The surface that this nanobody covered on its target, a Tse2 ADP-ribosyltransferase toxin domain-containing protein, combined a largely nonpolar patch of leucine, isoleucine and proline with a helix and a strongly acidic C-terminal tail. All complexes described here were modeled, so the structures and binding outcomes were predictions, not measurements.

Target sequence: MSLVKRFNIFPRTLYRVQPKIAVNLRNYETQMALGRTSYDLKTVNGLVMPAVGEEFIGPNGMSLRPATDKMIGILKEFKGEPRVYAMLEGSPVPAGLVVLHEHSDHYSLQTSEPITLDALNAKMTEFLKTIPSQTREQFFAQMADEDDQDN

Starting nanobody: QLQLQESGPGLVKPSETLSLTCTVSGGSISRRGAYWGWIRQPPGKGLEWIGHIFNGRRAYYNPSLENRVTISVDTSKNQFSLKLSSVTAADTAVYYCARWFPNLRRKRTTIVRGQGTLVTVSS

The predicted pose of the binder on its target:
Amino acid sequence: MSLVKRFNIFPRTLYRVQPKIAVNLRNYETQMALGRTSYDLKTVNGLVMPAVGEEFIGPNGMSLRPATDKMIGILKEFKGEPRVYAMLEGSPVPAGLVVLHEHSDHYSLQTSEPITLDALNAKMTEFLKTIPSQTREQFFAQMADEDDQDN
Amino acid sequence: QLQLQESGPGLVKPSETLSLTCTVSGGSISRRGAYWGWIRQPPGKGLEWIGHIFNGRRAYYNPSLENRVTISVDTSKNQFSLKLSSVTAADTAVYYCARWFPNLRRKRTTIVRGQGTLVTVSS
Repeated sequence: MSLVKRFNIFPRTLYRVQPKIAVNLRNYETQMALGRTSYDLKTVNGLVMPAVGEEFIGPNGMSLRPATDKMIGILKEFKGEPRVYAMLEGSPVPAGLVVLHEHSDHYSLQTSEPITLDALNAKMTEFLKTIPSQTREQFFAQMADEDDQDN
Repeated sequence: QLQLQESGPGLVKPSETLSLTCTVSGGSISRRGAYWGWIRQPPGKGLEWIGHIFNGRRAYYNPSLENRVTISVDTSKNQFSLKLSSVTAADTAVYYCARWFPNLRRKRTTIVRGQGTLVTVSS
């Protein structure tokens, strides 16, 4: 049983890997109708609802990970030309959003209030515009060069 | 040891431009992989991110402030700055400059922040 923690400040540097700046979270019903097993959230009467309670009950937003082996593996195997967005430790989570630590190395940026999916996608897209991105190649080049620089 | 120090006027009149400088010592503002930026905390409210520059290049700004904010770097003085135009009382806050350095191999971020400077917007 996974206990969820909520943050209004990023508790550690978290990364989002996606191909374009536009956020397009995948609705459960749409994904099931396409014969797919993965999704990002569900809606109730057209709204994405804030997750409540202390237990993880399923995806409800934008998946984020710290720079773990799992995140790096996702980036290496990502088809096409992904961009890596860094949400810096200690920076504030935008108003109307909240960060959940759901289990192991998996975090999620979610709505903190009822909102339509289109409005949530737009809000998250505007947030990603406030942070720099790197190509896959730039990310790995920085990782190769940064050993001991912070010490 | 890397240190950041804010400087600038503590009192700004409405409609004028708030201007702050962050002086960096004990390290270089040109350090690769570093984010240099500004955050603020209005009285009784949470932290609000203003913007930052990554790798000394393009600045990225909070959308709610985007048309009023400029962050720039002066590498010769090892400084970066904040200008916020057309201020109102809502811009009264403690302003902090900061550096984030996410170390990917060590899976942690080093954060260095200035002590903060109160800027009051008042007639």

Residues are numbered sequentially along each chain, not by an antibody scheme. Every substitution was in the binder, and each candidate was built on the best design so far, called the baseline.

With I111Y applied to the binder, predicted binding went down. This CDR3 isoleucine had rested against the target's E89, and with tyrosine the complex could not be modeled reliably. The ring may have been too bulky for the site.

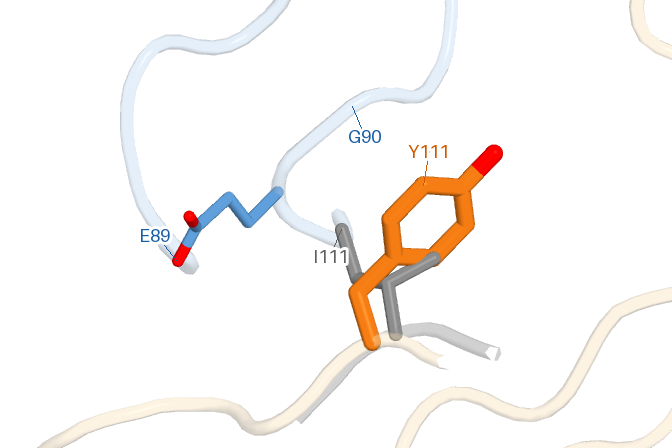
I111Y beside target E89 and G90, with the old side chain in gray, the new one in orange and target residues in blue. Throughout, dashed lines are the polar contacts of just the one model drawn; the text goes by what most predictions agree on, which may be fewer bonds.

For the F101L/I111L candidate, computed affinity declined. In CDR3, F101 had lain against the target's D150, and I111 against its E89. Both substitutions preserved hydrophobic character, yet no dependable binding arrangement emerged, and this candidate alone could not separate their effects.

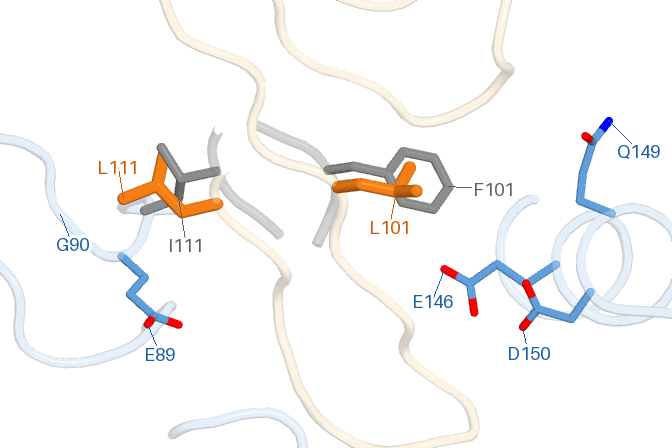
F101L/I111L with target E89, G90, E146, Q149 and D150.

Modeling suggested that Y35I, versus the baseline, loosened binding greatly. The CDR1 tyrosine had touched the target's L88 and P132 in the nonpolar patch, and without it the binder's placement became uncertain. A short, branched side chain probably could not span the surface that the ring had covered.

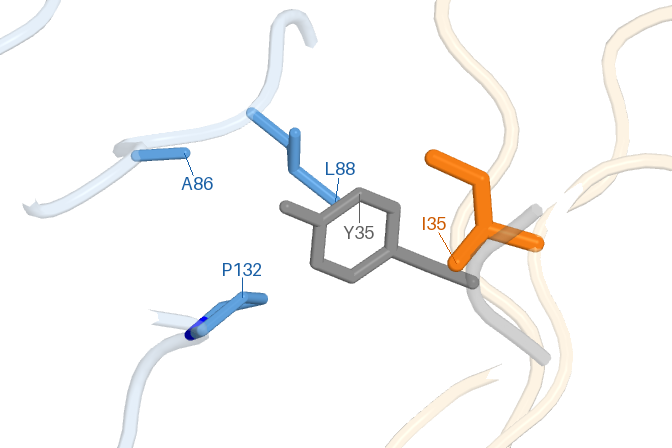
Y35I with target A86, L88 and P132.

Against the baseline, F101L alone was predicted to leave binding about unchanged. Leucine made no lasting contact, and the binder's R99 lost its salt bridge to target D150, although its N103 now reached target E146. The phenylalanine seemed dispensable, which pointed to I111L, alone or in combination, as the trouble in the earlier pair. The starting design remained the baseline.

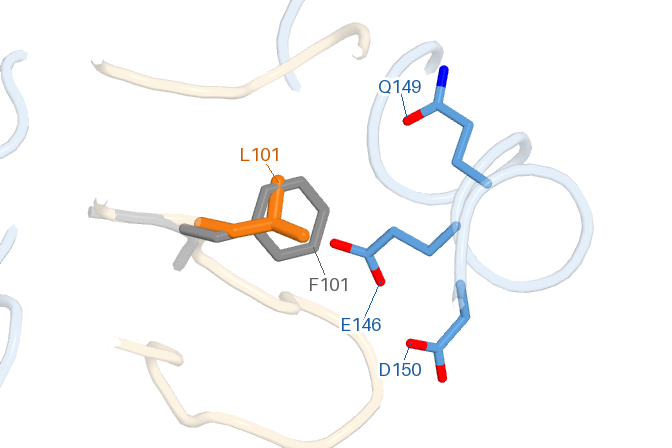
F101L with target E146, Q149 and D150.

When K107D was applied, predicted binding went up. The CDR3 lysine had simply leaned on the target's A67. Aspartate kept that contact, hydrogen-bonded to the A67 backbone, touched target P66 and formed a salt bridge with target R12. Despite the target's acidic tail, this spot offered a positive partner, which likely explained why reversing the charge helped. K107D was carried forward.

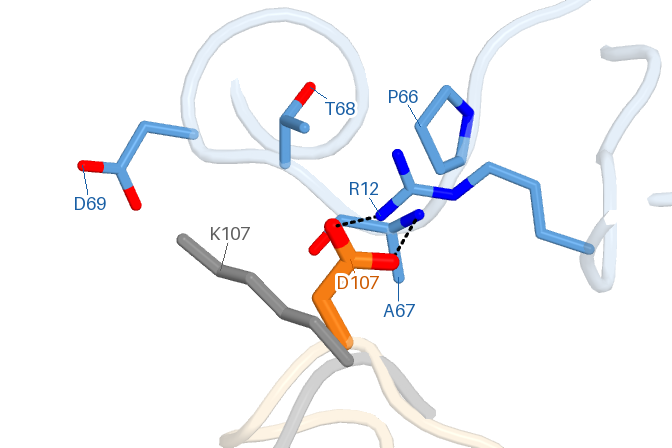
K107D with target R12, P66, A67, T68 and D69.

For G33A, computed affinity fell sharply. This CDR1 glycine had only grazed the target's Q142, yet the alanine candidate could not be placed with confidence. So faint a contact did not explain the loss; perhaps the loop needed glycine's backbone freedom or had no room for a methyl group.

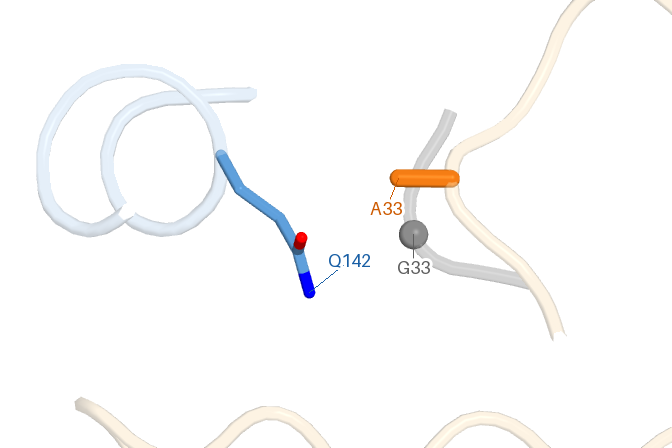
G33A near target Q142, with the candidate laid onto the earlier design's pose.

The modeled complex suggested that S28T made little difference to binding. Neither serine nor threonine at this CDR1 position engaged the target consistently, and the substitution was not kept.

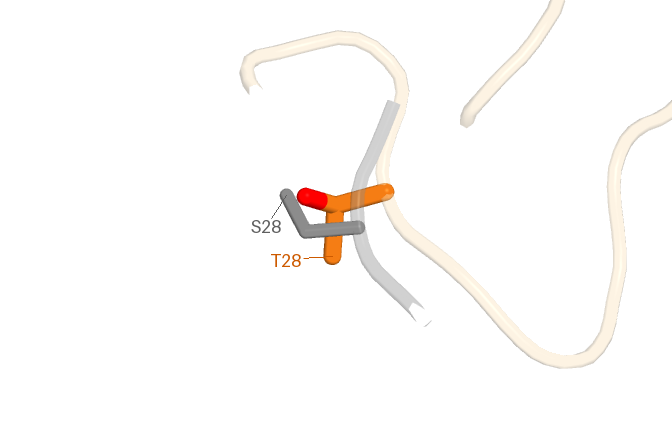
S28T, with no target residue close enough to be drawn.

R58Y was predicted to leave the nanobody about as good a binder as the baseline. The CDR2 arginine had no regular partner, whereas tyrosine settled against the target's P132. Meanwhile the binder's Y60 left that proline and picked up target F127, so the new ring may have merely redistributed contacts. The baseline stood.

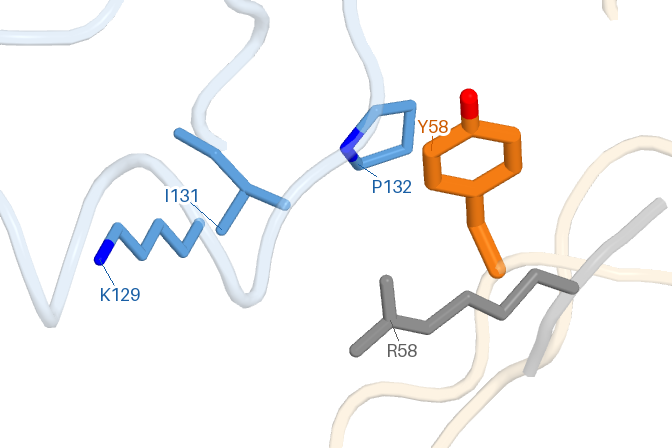
R58Y with target K129, I131 and P132.

With D107G applied, predicted binding dropped. Glycine only brushed the target's R12 and A67, giving up the salt bridge, the hydrogen bond and the close fit against target P66. This supported the idea that aspartate contributed something of its own, beyond removing lysine's positive charge.

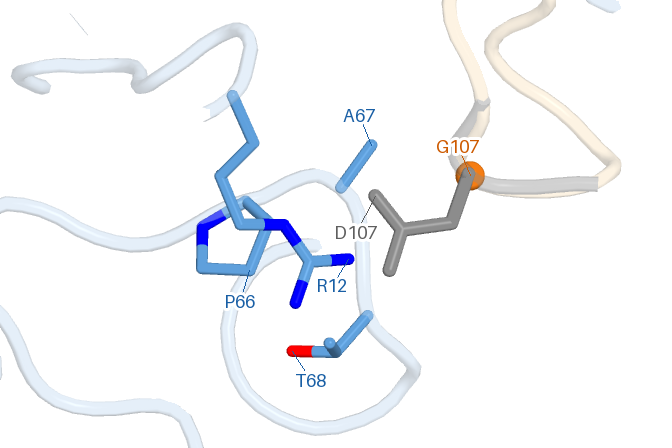
D107G with target R12, P66, A67 and T68.

For P102T, computed affinity improved. The CDR3 proline had made only glancing contacts in the baseline, with target T13, Y15, L88 and Q142. Threonine hydrogen-bonded to Q142 through both backbone and side chain. Proline has neither a backbone NH nor a hydroxyl, so threonine was plausibly the better partner for a glutamine amide. The binder's R32 also reached target A141 and Q142, while its W100 lost a hydrogen bond to the backbone of target E89. P102T joined K107D in the baseline.

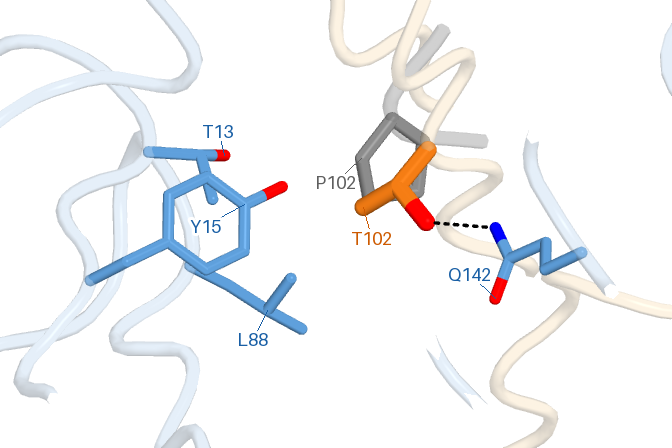
P102T with target T13, Y15, L88 and Q142.

The modeled complex indicated that Y35F/N103Y loosened binding severely. The binder shifted on the target: its residue 35 left target L88 and P132 for Q142, and the new CDR3 tyrosine scarcely reached target E146, where asparagine had rested. The binder's R32 lost its hold on target A141 and Q142, and its F54 came away from target P132. Either the missing hydroxyl or the added bulk could have been responsible.

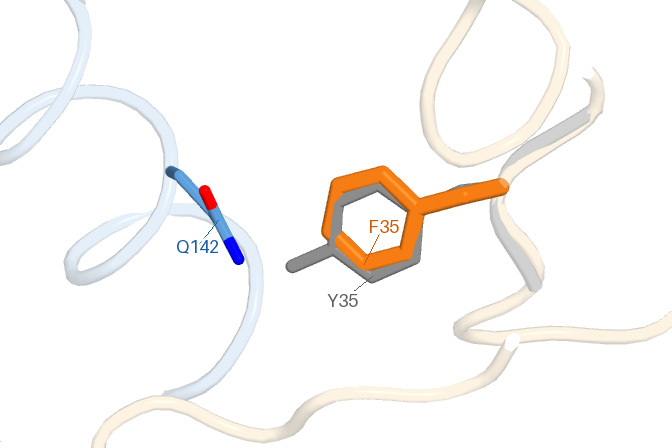
Y35F near target Q142, with the old binder laid onto the new pose.

Against the baseline that now included T102, D107G was predicted to make a far poorer binder. It again removed the carboxylate that paired with the target's R12, and this time no trustworthy placement was found. The hydrogen bonds from the binder's T102 apparently could not stand in for that anchor.

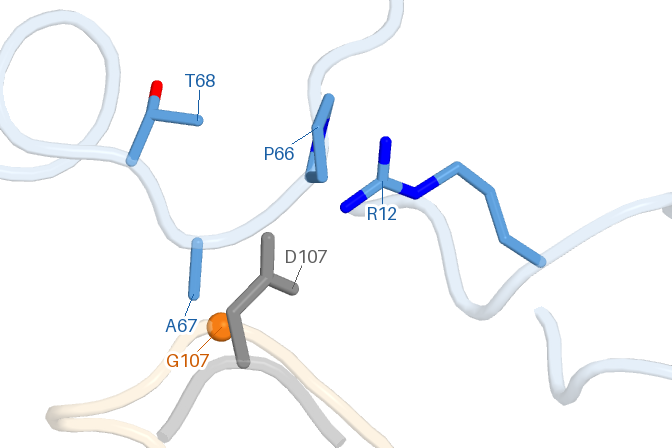
D107G with target R12, P66, A67 and T68.

When F54Y was applied, predicted binding stayed essentially flat. This CDR2 ring kept its contact with target P132 but lost target Q134. Nearby, the binder's R57 and Y60 gained hydrogen bonds to the target backbone at S133 and P92, respectively, while Y60 left P132. Gains and losses seemed to cancel, and phenylalanine was retained.

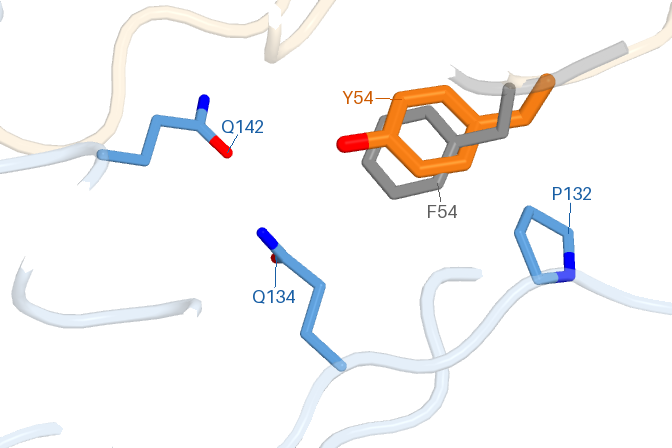
F54Y with target P132, Q134 and Q142.

For Y60N/L104W, computed affinity declined steeply, and the model gave no convincing complex. In CDR2, Y60 had covered target T130, I131 and P132, while in CDR3, L104 had nestled among target Y15, F139, Q142, M143 and E146. Asparagine may have removed useful nonpolar surface, and tryptophan may have overfilled its site, but neither was tried alone.

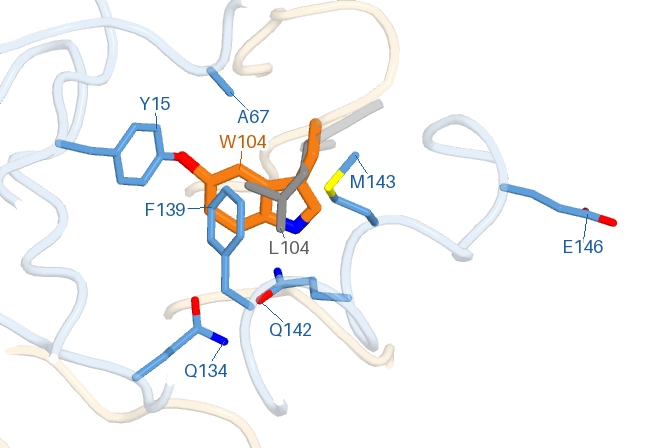
L104W with target residues including Y15, F139, Q142, M143 and E146.

Modeling suggested that R108T/T110N, versus the baseline, tightened binding. In CDR3, R108 had only skimmed the target's N151, whereas T108 sat against target D150 and hydrogen-bonded to it. The binder's residue 110 went from no consistent contact to a faint one with N151. Elsewhere, the binder's R31, W100 and N103 gained hydrogen bonds to the target backbone at N151, E89 and D147, respectively. Removing an arginine beside an acidic tail might seem costly, but fit may have mattered more than charge. The pair shared the credit, and both entered the baseline.

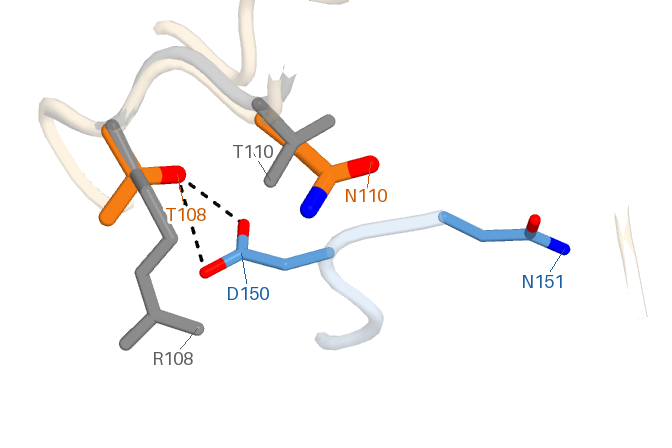
R108T/T110N with target D150 and N151.

Against that baseline, L104M was predicted to leave the nanobody a poorer binder. Methionine preserved the contacts with target F139, Q142, M143 and E146, including the backbone hydrogen bond, but no longer touched target Y15. Leucine's branched end probably filled this site better than a slender, flexible chain did.

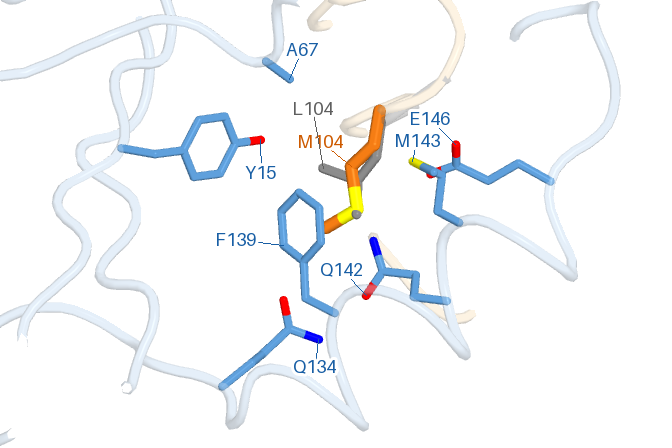
L104M with target residues including Y15, F139, Q142, M143 and E146.

With R31H applied, predicted binding went down. The CDR1 arginine had hydrogen-bonded to the backbone of target N151, whereas histidine made only slight contact with target D150. The binder's N103 also lost its hydrogen bonds to target D147 and Q149, as did its T108 to D150. Arginine's reach and charge may have held the tail where CDR3 could engage it.

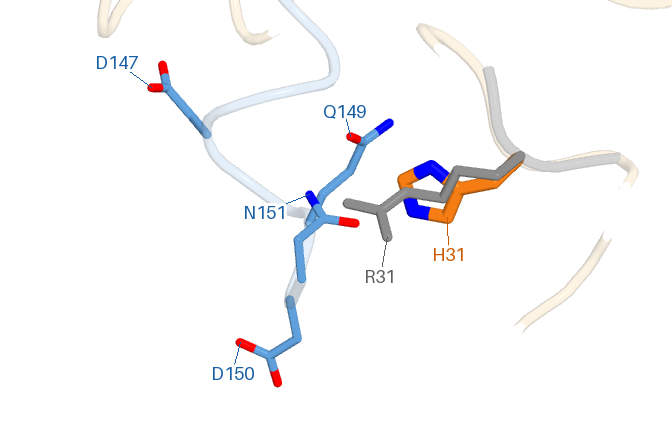
R31H with target D147, Q149, D150 and N151.

The best design overall carried P102T/K107D/R108T/T110N. It was predicted to bind far better than the starting nanobody, with moderate confidence in the modeled interface.

Final nanobody: QLQLQESGPGLVKPSETLSLTCTVSGGSISRRGAYWGWIRQPPGKGLEWIGHIFNGRRAYYNPSLENRVTISVDTSKNQFSLKLSSVTAADTAVYYCARWFTNLRRDTTNIVRGQGTLVTVSS

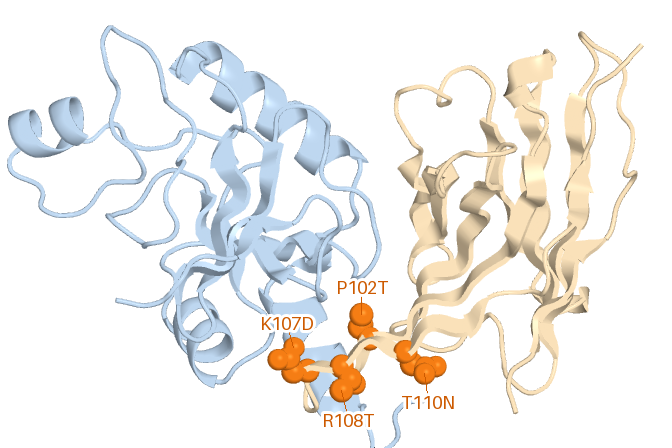
The whole final complex, with the target in pale blue, the binder in pale orange and the side chains of P102T/K107D/R108T/T110N as orange spheres.

Taken together, the predictions favored a binder that matched each part of this surface locally. Over the target's L88, P92 and P132, the models placed the binder's aromatic Y35, W49, F54, Y60 and W100. Near the target's Y15 and F139 they favored leucine at binder position 104, and beside its E89, isoleucine at 111. The preferred polar residues on the binder were aspartate at 107 for target R12, threonine at 102 for target Q142, and arginine at 31 along with the T108/N110 pair for the acidic tail.

The substitutions tried singly at binder positions 28, 54, 58 and 101 were tolerated without predicted gain. The predictions argued against replacing the binder's Y35 or G33, reshaping its L104 or I111, shortening its R31, and removing the carboxylate at 107.